User: The target is a bacterial TusA-related sulfurtransferase: MSEVLEFDEQVDITDKVCPLTFVTAKVAIEELDDGQVLAIRMNDGEPVQNVPRSFKEDGHKILKLNDNEDGTYTLFVRKVEE

The starting antibody Fv, numbered sequentially along each chain, is: VH: QVQLKESGPGLVQPSQTLSLTCTVSGFSLTSNSVNWVRQATGRGLEWMGGVRKGGLTLYNSALKSRLTITRDTSKSQVFLKMHSLQSEDTATYYCARPLKQGKLVTRLLDAWGQGTTVTVSS VL: DIQMTQSPASLSASLGETVTIECRASEDIGDDLAWYQQKPGKSPQLLIYNADELKTGVPSRFSGSGSGTQYSLKINSLQSEDVASYFCQHDDFDSATFGGGTKLELK

Co-folded model of the target and the binder:
Amino acid sequence: MSEVLEFDEQVDITDKVCPLTFVTAKVAIEELDDGQVLAIRMNDGEPVQNVPRSFKEDGHKILKLNDNEDGTYTLFVRKVEE
Amino acid sequence: QVQLKESGPGLVQPSQTLSLTCTVSGFSLTSNSVNWVRQATGRGLEWMGGVRKGGLTLYNSALKSRLTITRDTSKSQVFLKMHSLQSEDTATYYCARPLKQGKLVTRLLDAWGQGTTVTVSS
Amino acid sequence: DIQMTQSPASLSASLGETVTIECRASEDIGDDLAWYQQKPGKSPQLLIYNADELKTGVPSRFSGSGSGTQYSLKINSLQSEDVASYFCQHDDFDSATFGGGTKLELK
Repeated sequence: MSEVLEFDEQVDITDKVCPLTFVTAKVAIEELDDGQVLAIRMNDGEPVQNVPRSFKEDGHKILKLNDNEDGTYTLFVRKVEE
Repeated sequence: QVQLKESGPGLVQPSQTLSLTCTVSGFSLTSNSVNWVRQATGRGLEWMGGVRKGGLTLYNSALKSRLTITRDTSKSQVFLKMHSLQSEDTATYYCARPLKQGKLVTRLLDAWGQGTTVTVSS
Repeated sequence: DIQMTQSPASLSASLGETVTIECRASEDIGDDLAWYQQKPGKSPQLLIYNADELKTGVPSRFSGSGSGTQYSLKINSLQSEDVASYFCQHDDFDSATFGGGTKLELK
């Protein structure tokens, strides 16, 4: 599976609802160093649209989105400082 | 085997609503997404939006206010409605399916319909 | 939003020549770059994805290269069937942005 990315930390937000979905993921990425990668597992629906957009607005780099084929997705985000 | 075909009116008047249908075969809408792309004559391509296999829609922000994409999975059809048409909306409209790359979600458009040309008359 | 700038807008070349088409992104796109071919009167067809991976069935005379903000499509040994318009695309999972296109003609 050439689309599997390495990551430094992971968080699962499938048990959260808005706005805790993004807030939980944001807390997690804030603990990383510049250039490290966070893997975020989330439910289909509004999280898959809103979490990546919010990270883009915060200046982080969206790397890939994987469909886990079980109703969830995994987003890979590179932390970018400043 | 995998096919997409666009259908709808070829000529519409300004300020009216465009309604297009994409009929697909060789794959299921419950396991694949479908996107709409348009191309004005002799110009570049513009991604309009799409619907994911779970039913959620995404839109080009420039078109979002007047664009609606829906589907009927049992009929293998995806619909595009765009209101407030202007002459700048004259284009060939395509529906297309993303390339499968394992689990990766992409906007890499592998299979395309033949396109349907829509002219917005003055 | 990311902008994609293609150059040249059009070019003419002879059979057997090597042709290079450029695509510049307004920011680093991490090799999320595709190339499409559109022959006259036809729908676009995907040629290359991930900057340098050929789609199955694409002749090996096509190649992609680049990284960061600068990407190229190269056609070695130009054939008559390569007369087409070529588009680059930034593939963002929630959107897609195409370049303005390059029209390739035979001399």

All structures and outcomes here are computed, not measured.

In which direction does heavy-chain G54K with light-chain D32E push binding?

Expert: Downward, by prediction. In CDR-H2, G54 only grazes the target's D44, whereas lysine packs against it without forming a salt bridge. Light-chain E32 brushes target L63, where aspartate had no steady contact. The added contact doesn't explain the decline, and the starting design remains the template.

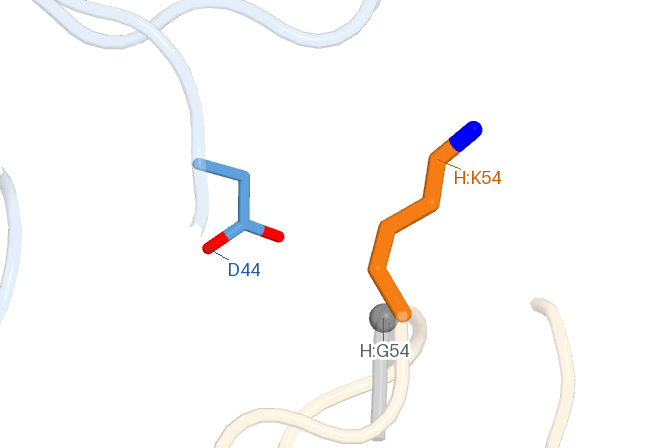
Heavy-chain G54K beside target D44, with the old side chain gray, the new one orange and target residues blue. Each close-up shows one of several predicted models, with close polar atoms joined by dashes; only those that persist from model to model count as bonds in the text.

User: True or false: heavy-chain T57V with light-chain D28E binds less tightly than the template.

Expert: False; predicted binding is roughly equal. Heavy-chain T57 makes a backbone hydrogen bond to target Q49, which valine scarcely reaches. Light-chain E28 preserves the aspartate's backbone hydrogen bond to target K61. Neither mutation is kept.

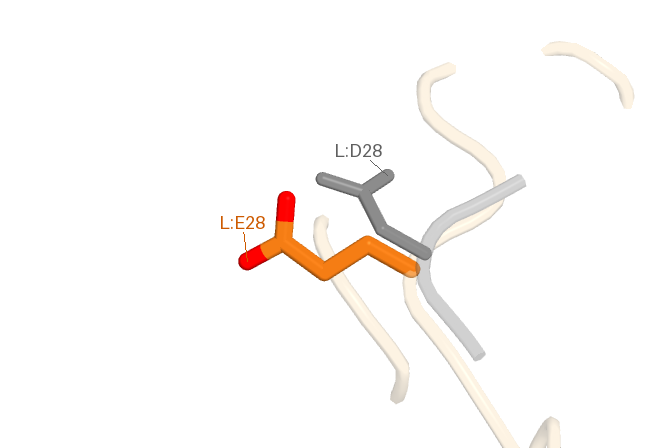
Light-chain D28E, with no target residue close enough to draw.

User: Should I worry that light-chain D94K might wreck binding?

Expert: Yes, binding is predicted to worsen greatly. D94 in CDR-L3 forms a salt bridge with K56 on a target helix, and the lysine variant cannot be placed reliably on the target. Reversing the charge probably turns attraction into repulsion.

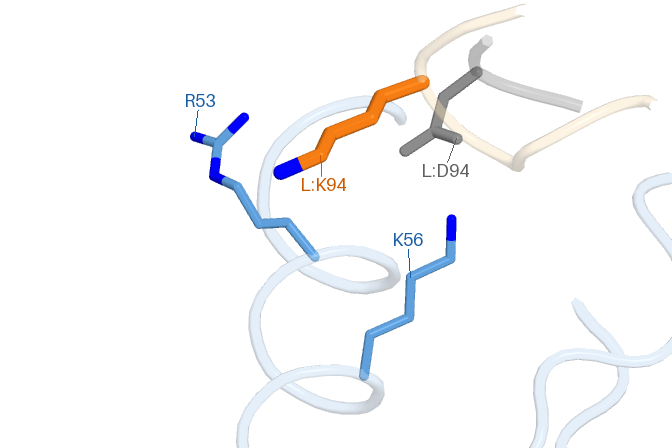
Light-chain D94K laid onto the earlier pose, near target R53 and K56.

User: Is binding better after heavy-chain L58Y and L104E, or not?

Expert: Better, the predictions say, and this becomes the template. Tyrosine packs against target Q49 as leucine did, while heavy-chain R52 stops packing against target V48. In CDR-H3, glutamate takes over leucine's packing against target K64. An acid may suit that positive neighbor, though no salt bridge appears and neither mutation can be credited separately.

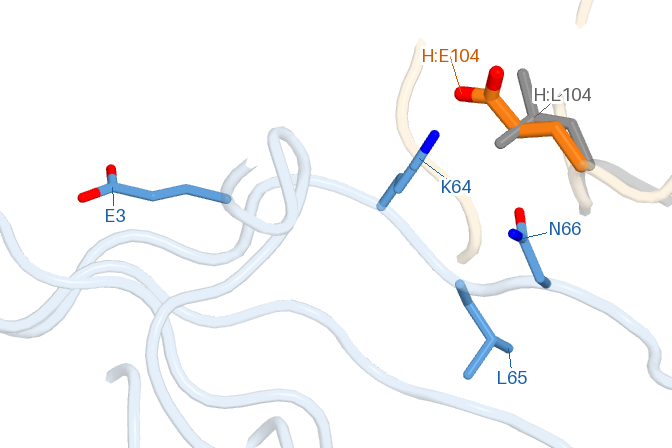
Heavy-chain L104E among target E3, K64, L65 and N66.

User: I need a binder at least as good as the template. Does heavy-chain L56S clear that bar?

Expert: No, it is predicted to fall short. Leucine lies against target V48 and Q49; serine instead hydrogen-bonds to D44 and packs on G45. Heavy-chain R52 loses a hydrogen bond to target Y73, and heavy-chain K64 comes near the like-charged target R53. The cost may lie in these wider shifts as much as in lost hydrophobic packing.

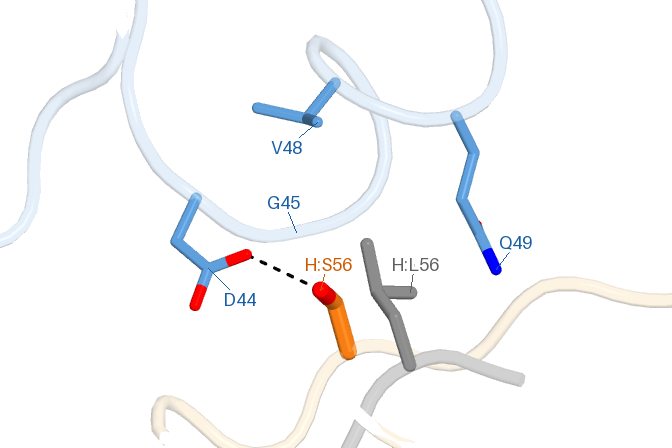
Heavy-chain L56S near target D44, G45, V48 and Q49.

User: Which way does heavy-chain E104D with light-chain D32V move binding?

Expert: Downward, as modelled. The shorter acid keeps the packing against target K64 and adds a salt bridge, while light-chain V32 loses a faint touch on target L63. Heavy-chain V105 and light-chain D92 gain packing on target D67 and K56, respectively. These mostly favorable contacts leave the decline unexplained.

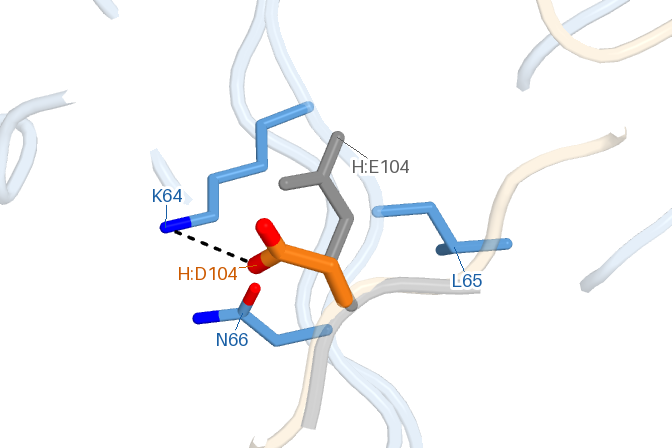
Heavy-chain E104D beside target K64, L65 and N66.

User: True or false: the light-chain D94W variant binds less tightly than the template.

Expert: True, by prediction. Tryptophan trades the salt bridge with target K56 for packing on P52. Heavy-chain L56 and T57 also lose their hold on target Q49, and light-chain D28 its hydrogen bond to target K61. Together with D94K, this suggests the position needs its negative charge.

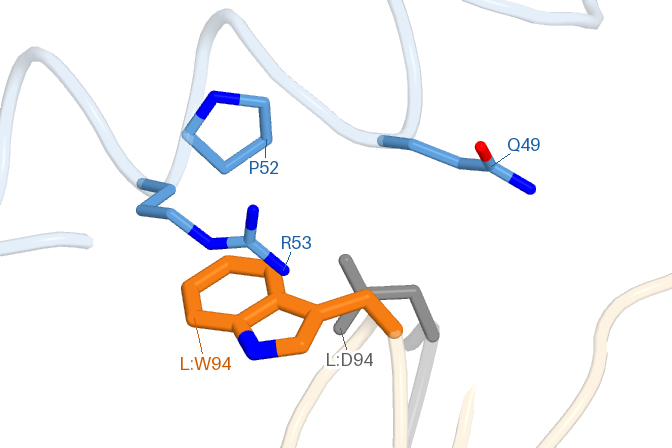
Light-chain D94W near target Q49, P52 and R53, with the old binder laid onto the new pose.

User: Should I worry about heavy-chain L56S combined with K103F?

Expert: Yes, predicted binding drops sharply. Serine again swaps target V48 and Q49 for D44 and G45. In CDR-H3, phenylalanine keeps lysine's packing on target N66 and backbone bond with D67, and reaches E69. Hydrogen bonds from heavy-chain R52 to target Y73 and light-chain D28 to target K61 disappear. The drop exceeds that of L56S alone, perhaps because this acidic patch prefers lysine.

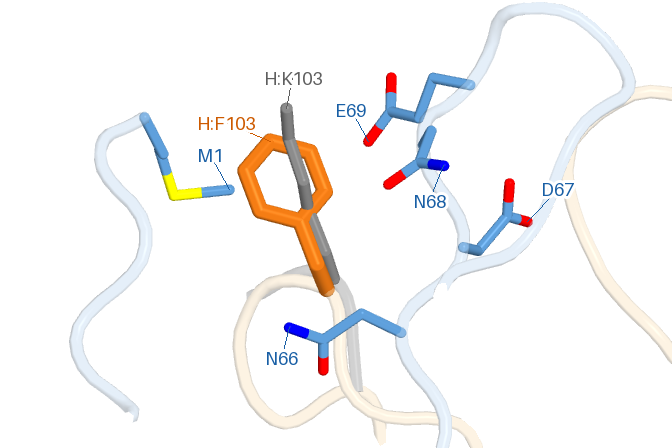
Heavy-chain K103F near target M1, N66, D67, N68 and E69.

User: Does heavy-chain V105P improve binding, or not?

Expert: It doesn't; predicted binding is far worse, with no dependable pose. Valine packs against target L65 and Y73 and hydrogen-bonds to L65, backbone to backbone. Proline has no amide hydrogen and restricts the backbone, so it probably disrupts this pairing with the target's strand.

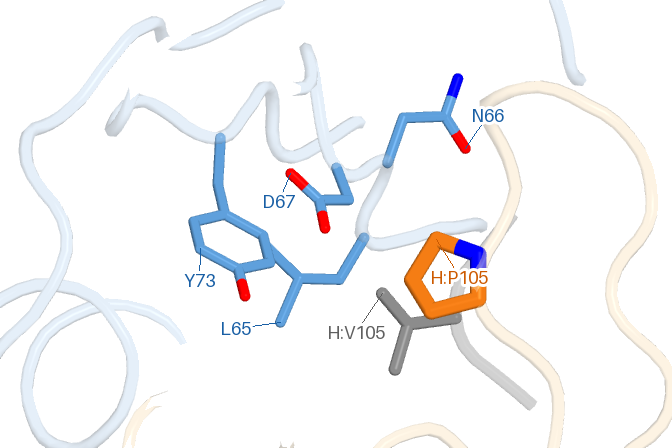
Heavy-chain V105P near target L65, N66, D67 and Y73.

User: Is the heavy-chain R52S variant at least as good as the template?

Expert: Yes, it is predicted to surpass it, and becomes the new template. Arginine forms a salt bridge with target D44 and both hydrogen-bonds and packs with Y73; serine has no lasting contact. The contacts don't explain the gain, although burying a large, flexible, charged side chain can cost more than its bonds repay.

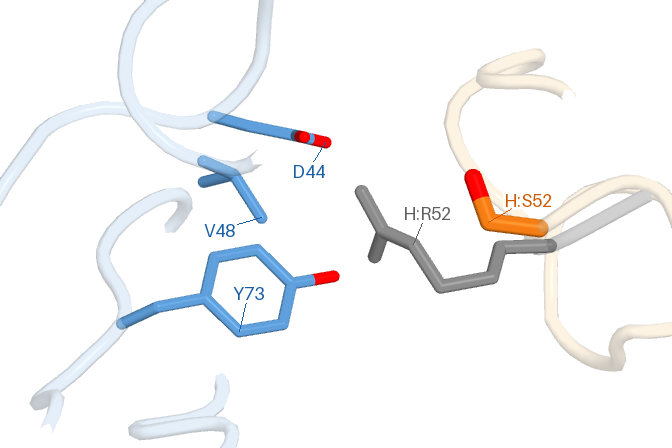
Heavy-chain R52S near target D44, V48 and Y73.

User: In which direction does heavy-chain V105I push binding?

Expert: Downward, in the predictions. Isoleucine retains valine's backbone bond and packing on target L65 and Y73, and also presses on D67. Heavy-chain K64 again approaches the positive target R53. The extra methyl group may crowd a site that valine already fills.

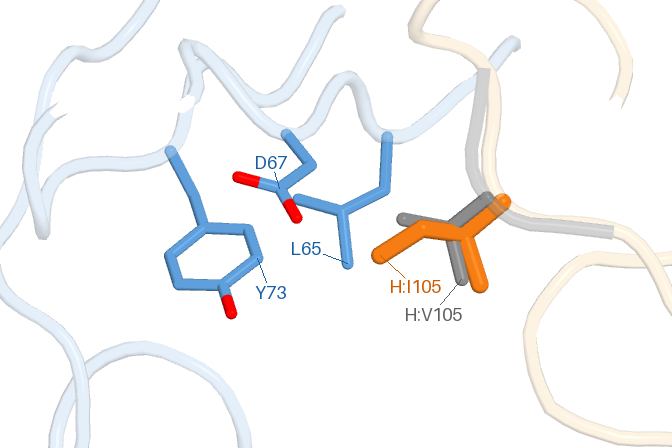
Heavy-chain V105I against target L65, D67 and Y73.

User: True or false: heavy-chain K53N with K103F binds less tightly than the template.

Expert: True, as computed. The salt bridge from K53 in CDR-H2 to target D67 becomes a neutral hydrogen bond. F103 again preserves the contacts with target N66 and D67 and adds E69. Both mutations remove positive charge beside target acids, a plausible cost that can't be divided between them.

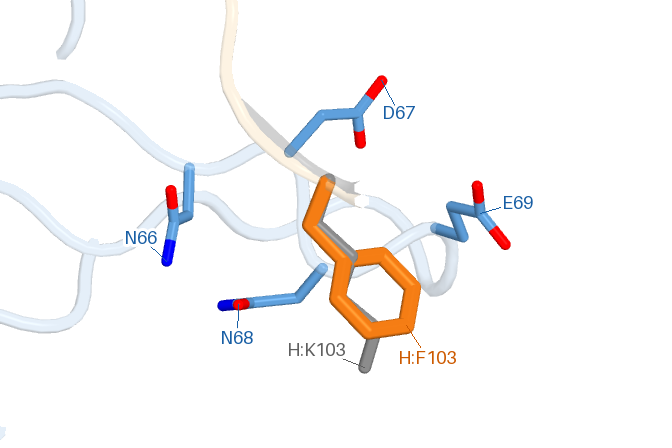
Heavy-chain K103F beside target N66, D67, N68 and E69.

User: Should I worry that heavy-chain Y58R with light-chain D91G might harm binding?

Expert: No, the pair is expected to enhance it, and both join the template. Tyrosine's packing on target Q49 gives way to a hydrogen bond from arginine to the backbone of V48. Light-chain position 91 has no steady target contact either way, but nearby F93 now packs on target L75. Glycine may let CDR-L3 settle closer, though either mutation could drive the gain.

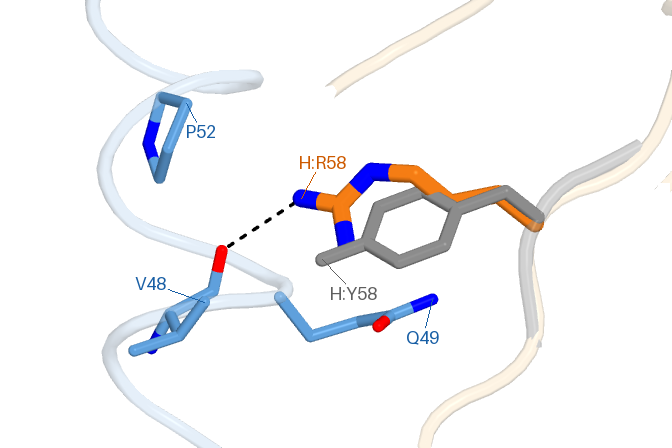
Heavy-chain Y58R near target V48, Q49 and P52.

User: Is binding better after heavy-chain T57W and K103R, or not?

Expert: It is predicted to be worse. Tryptophan keeps threonine's backbone bond to target Q49 and adds packing there. Arginine retains lysine's contacts and packs against target D67 and N68 too. Heavy-chain L56 gains target Q49, and light-chain F93 gains target K64. Nothing in this larger footprint accounts for the decline.

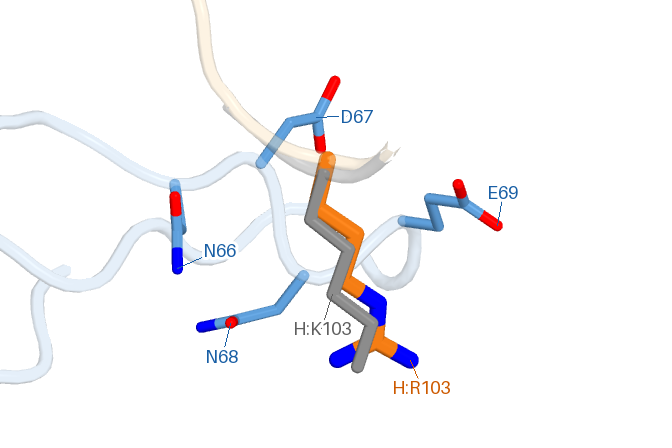
Heavy-chain K103R beside target N66, D67, N68 and E69.

User: Does heavy-chain E104D with light-chain E27Q at least match the template?

Expert: No, it falls far short in the predictions. D104 still packs on target K64, this time without a salt bridge, and heavy-chain K103 gains packing on target D67. In CDR-L1, glutamine loses E27's salt bridge to target K61, and D28's backbone bond there goes too. Releasing K61 probably hurts, but E104D appears in both this and an earlier weaker variant, so it may contribute.

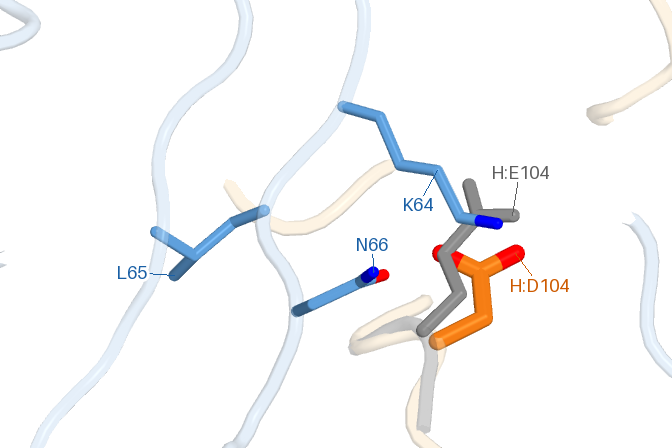
Heavy-chain E104D next to target K64, L65 and N66.

User: Which way does heavy-chain R58L with light-chain F93W push binding?

Expert: Steeply downward, by prediction. Leucine cannot replace arginine's hydrogen bond to the target V48 backbone and makes no stable contact. Tryptophan packs on target P52, I62 and L65 like phenylalanine but misses L75, and light-chain D28 lets go of target K61. The larger ring may fit this hydrophobic patch poorly, though its share of the loss is unknown.

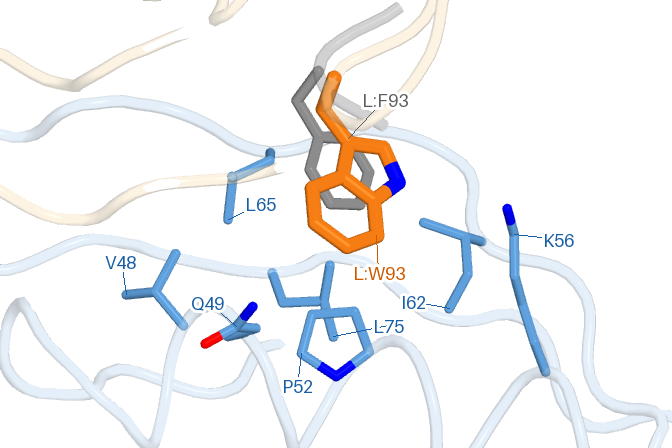
Light-chain F93W among target V48, Q49, P52, K56, I62, L65 and L75.

User: True or false: heavy-chain L56S weakens binding on the current template.

Expert: False; predicted binding is about level, and the template stays. Leucine now packs on target G45 and V48, while serine merely skims D44 and Q49. The earlier penalty came with heavy-chain R52 losing a hydrogen bond, and that arginine is gone, so leucine's value seems to depend on its neighbors.

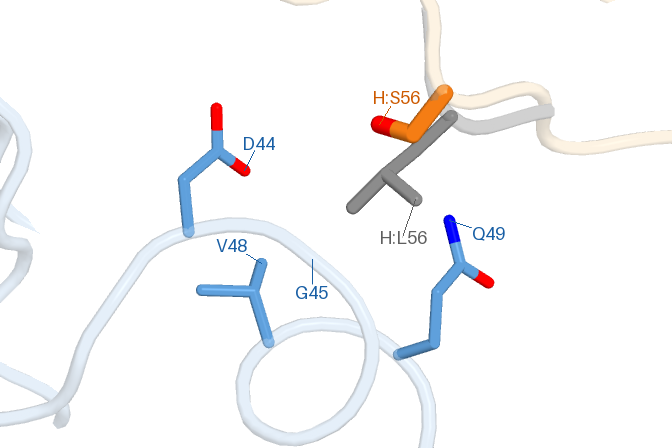
Heavy-chain L56S beside target D44, G45, V48 and Q49.

User: Should I worry about heavy-chain K53P with light-chain D52A?

Expert: Yes, binding is predicted to become much weaker. Proline gives up the salt bridge to target D67 and may distort CDR-H2. Light-chain position 52, in CDR-L2, has no steady target contact before or after. That makes K53P the likelier cause, though it isn't tried alone.

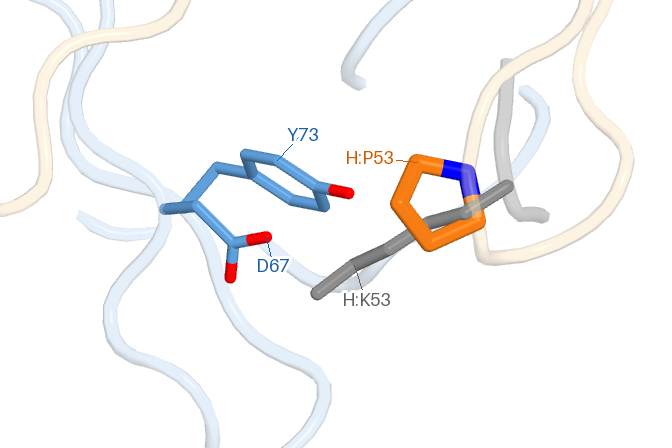
Heavy-chain K53P near target D67 and Y73.

User: Which design comes out best overall?

Expert: The one carrying heavy-chain R52S, L58R and L104E with light-chain D91G. It has a confidently modelled interface and is predicted to bind far better than the start.

Its sequence is: VH: QVQLKESGPGLVQPSQTLSLTCTVSGFSLTSNSVNWVRQATGRGLEWMGGVSKGGLTRYNSALKSRLTITRDTSKSQVFLKMHSLQSEDTATYYCARPLKQGKEVTRLLDAWGQGTTVTVSS VL: DIQMTQSPASLSASLGETVTIECRASEDIGDDLAWYQQKPGKSPQLLIYNADELKTGVPSRFSGSGSGTQYSLKINSLQSEDVASYFCQHGDFDSATFGGGTKLELK

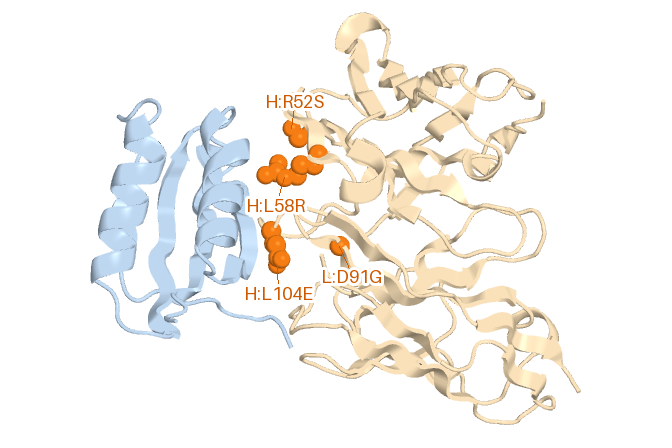
The final complex, with the target pale blue, the binder pale orange and side chains that differ from the start as orange spheres.

User: What does this target want from a binder?

Expert: The predictions favor backbone pairing from heavy-chain K103 and V105 to target D67 and L65, with a compact valine against L65 and Y73. They favor phenylalanine at light-chain 93 on the patch formed by target P52, I62, L65 and L75.

Around that core, they favor complementary charges: light-chain D94 for target K56, light-chain E27 for K61, heavy-chain K53 for D67 and heavy-chain E104 beside K64. A small residue suits heavy-chain 52, and the best design pairs heavy-chain R58, reaching the target V48 backbone, with light-chain G91. Apart from D94 and position 52, these preferences rest on paired mutations.

The predictions argue against losing the acid at light-chain 94, putting proline or isoleucine at heavy-chain 105, and assuming that a bigger side chain or an extra salt bridge will improve binding.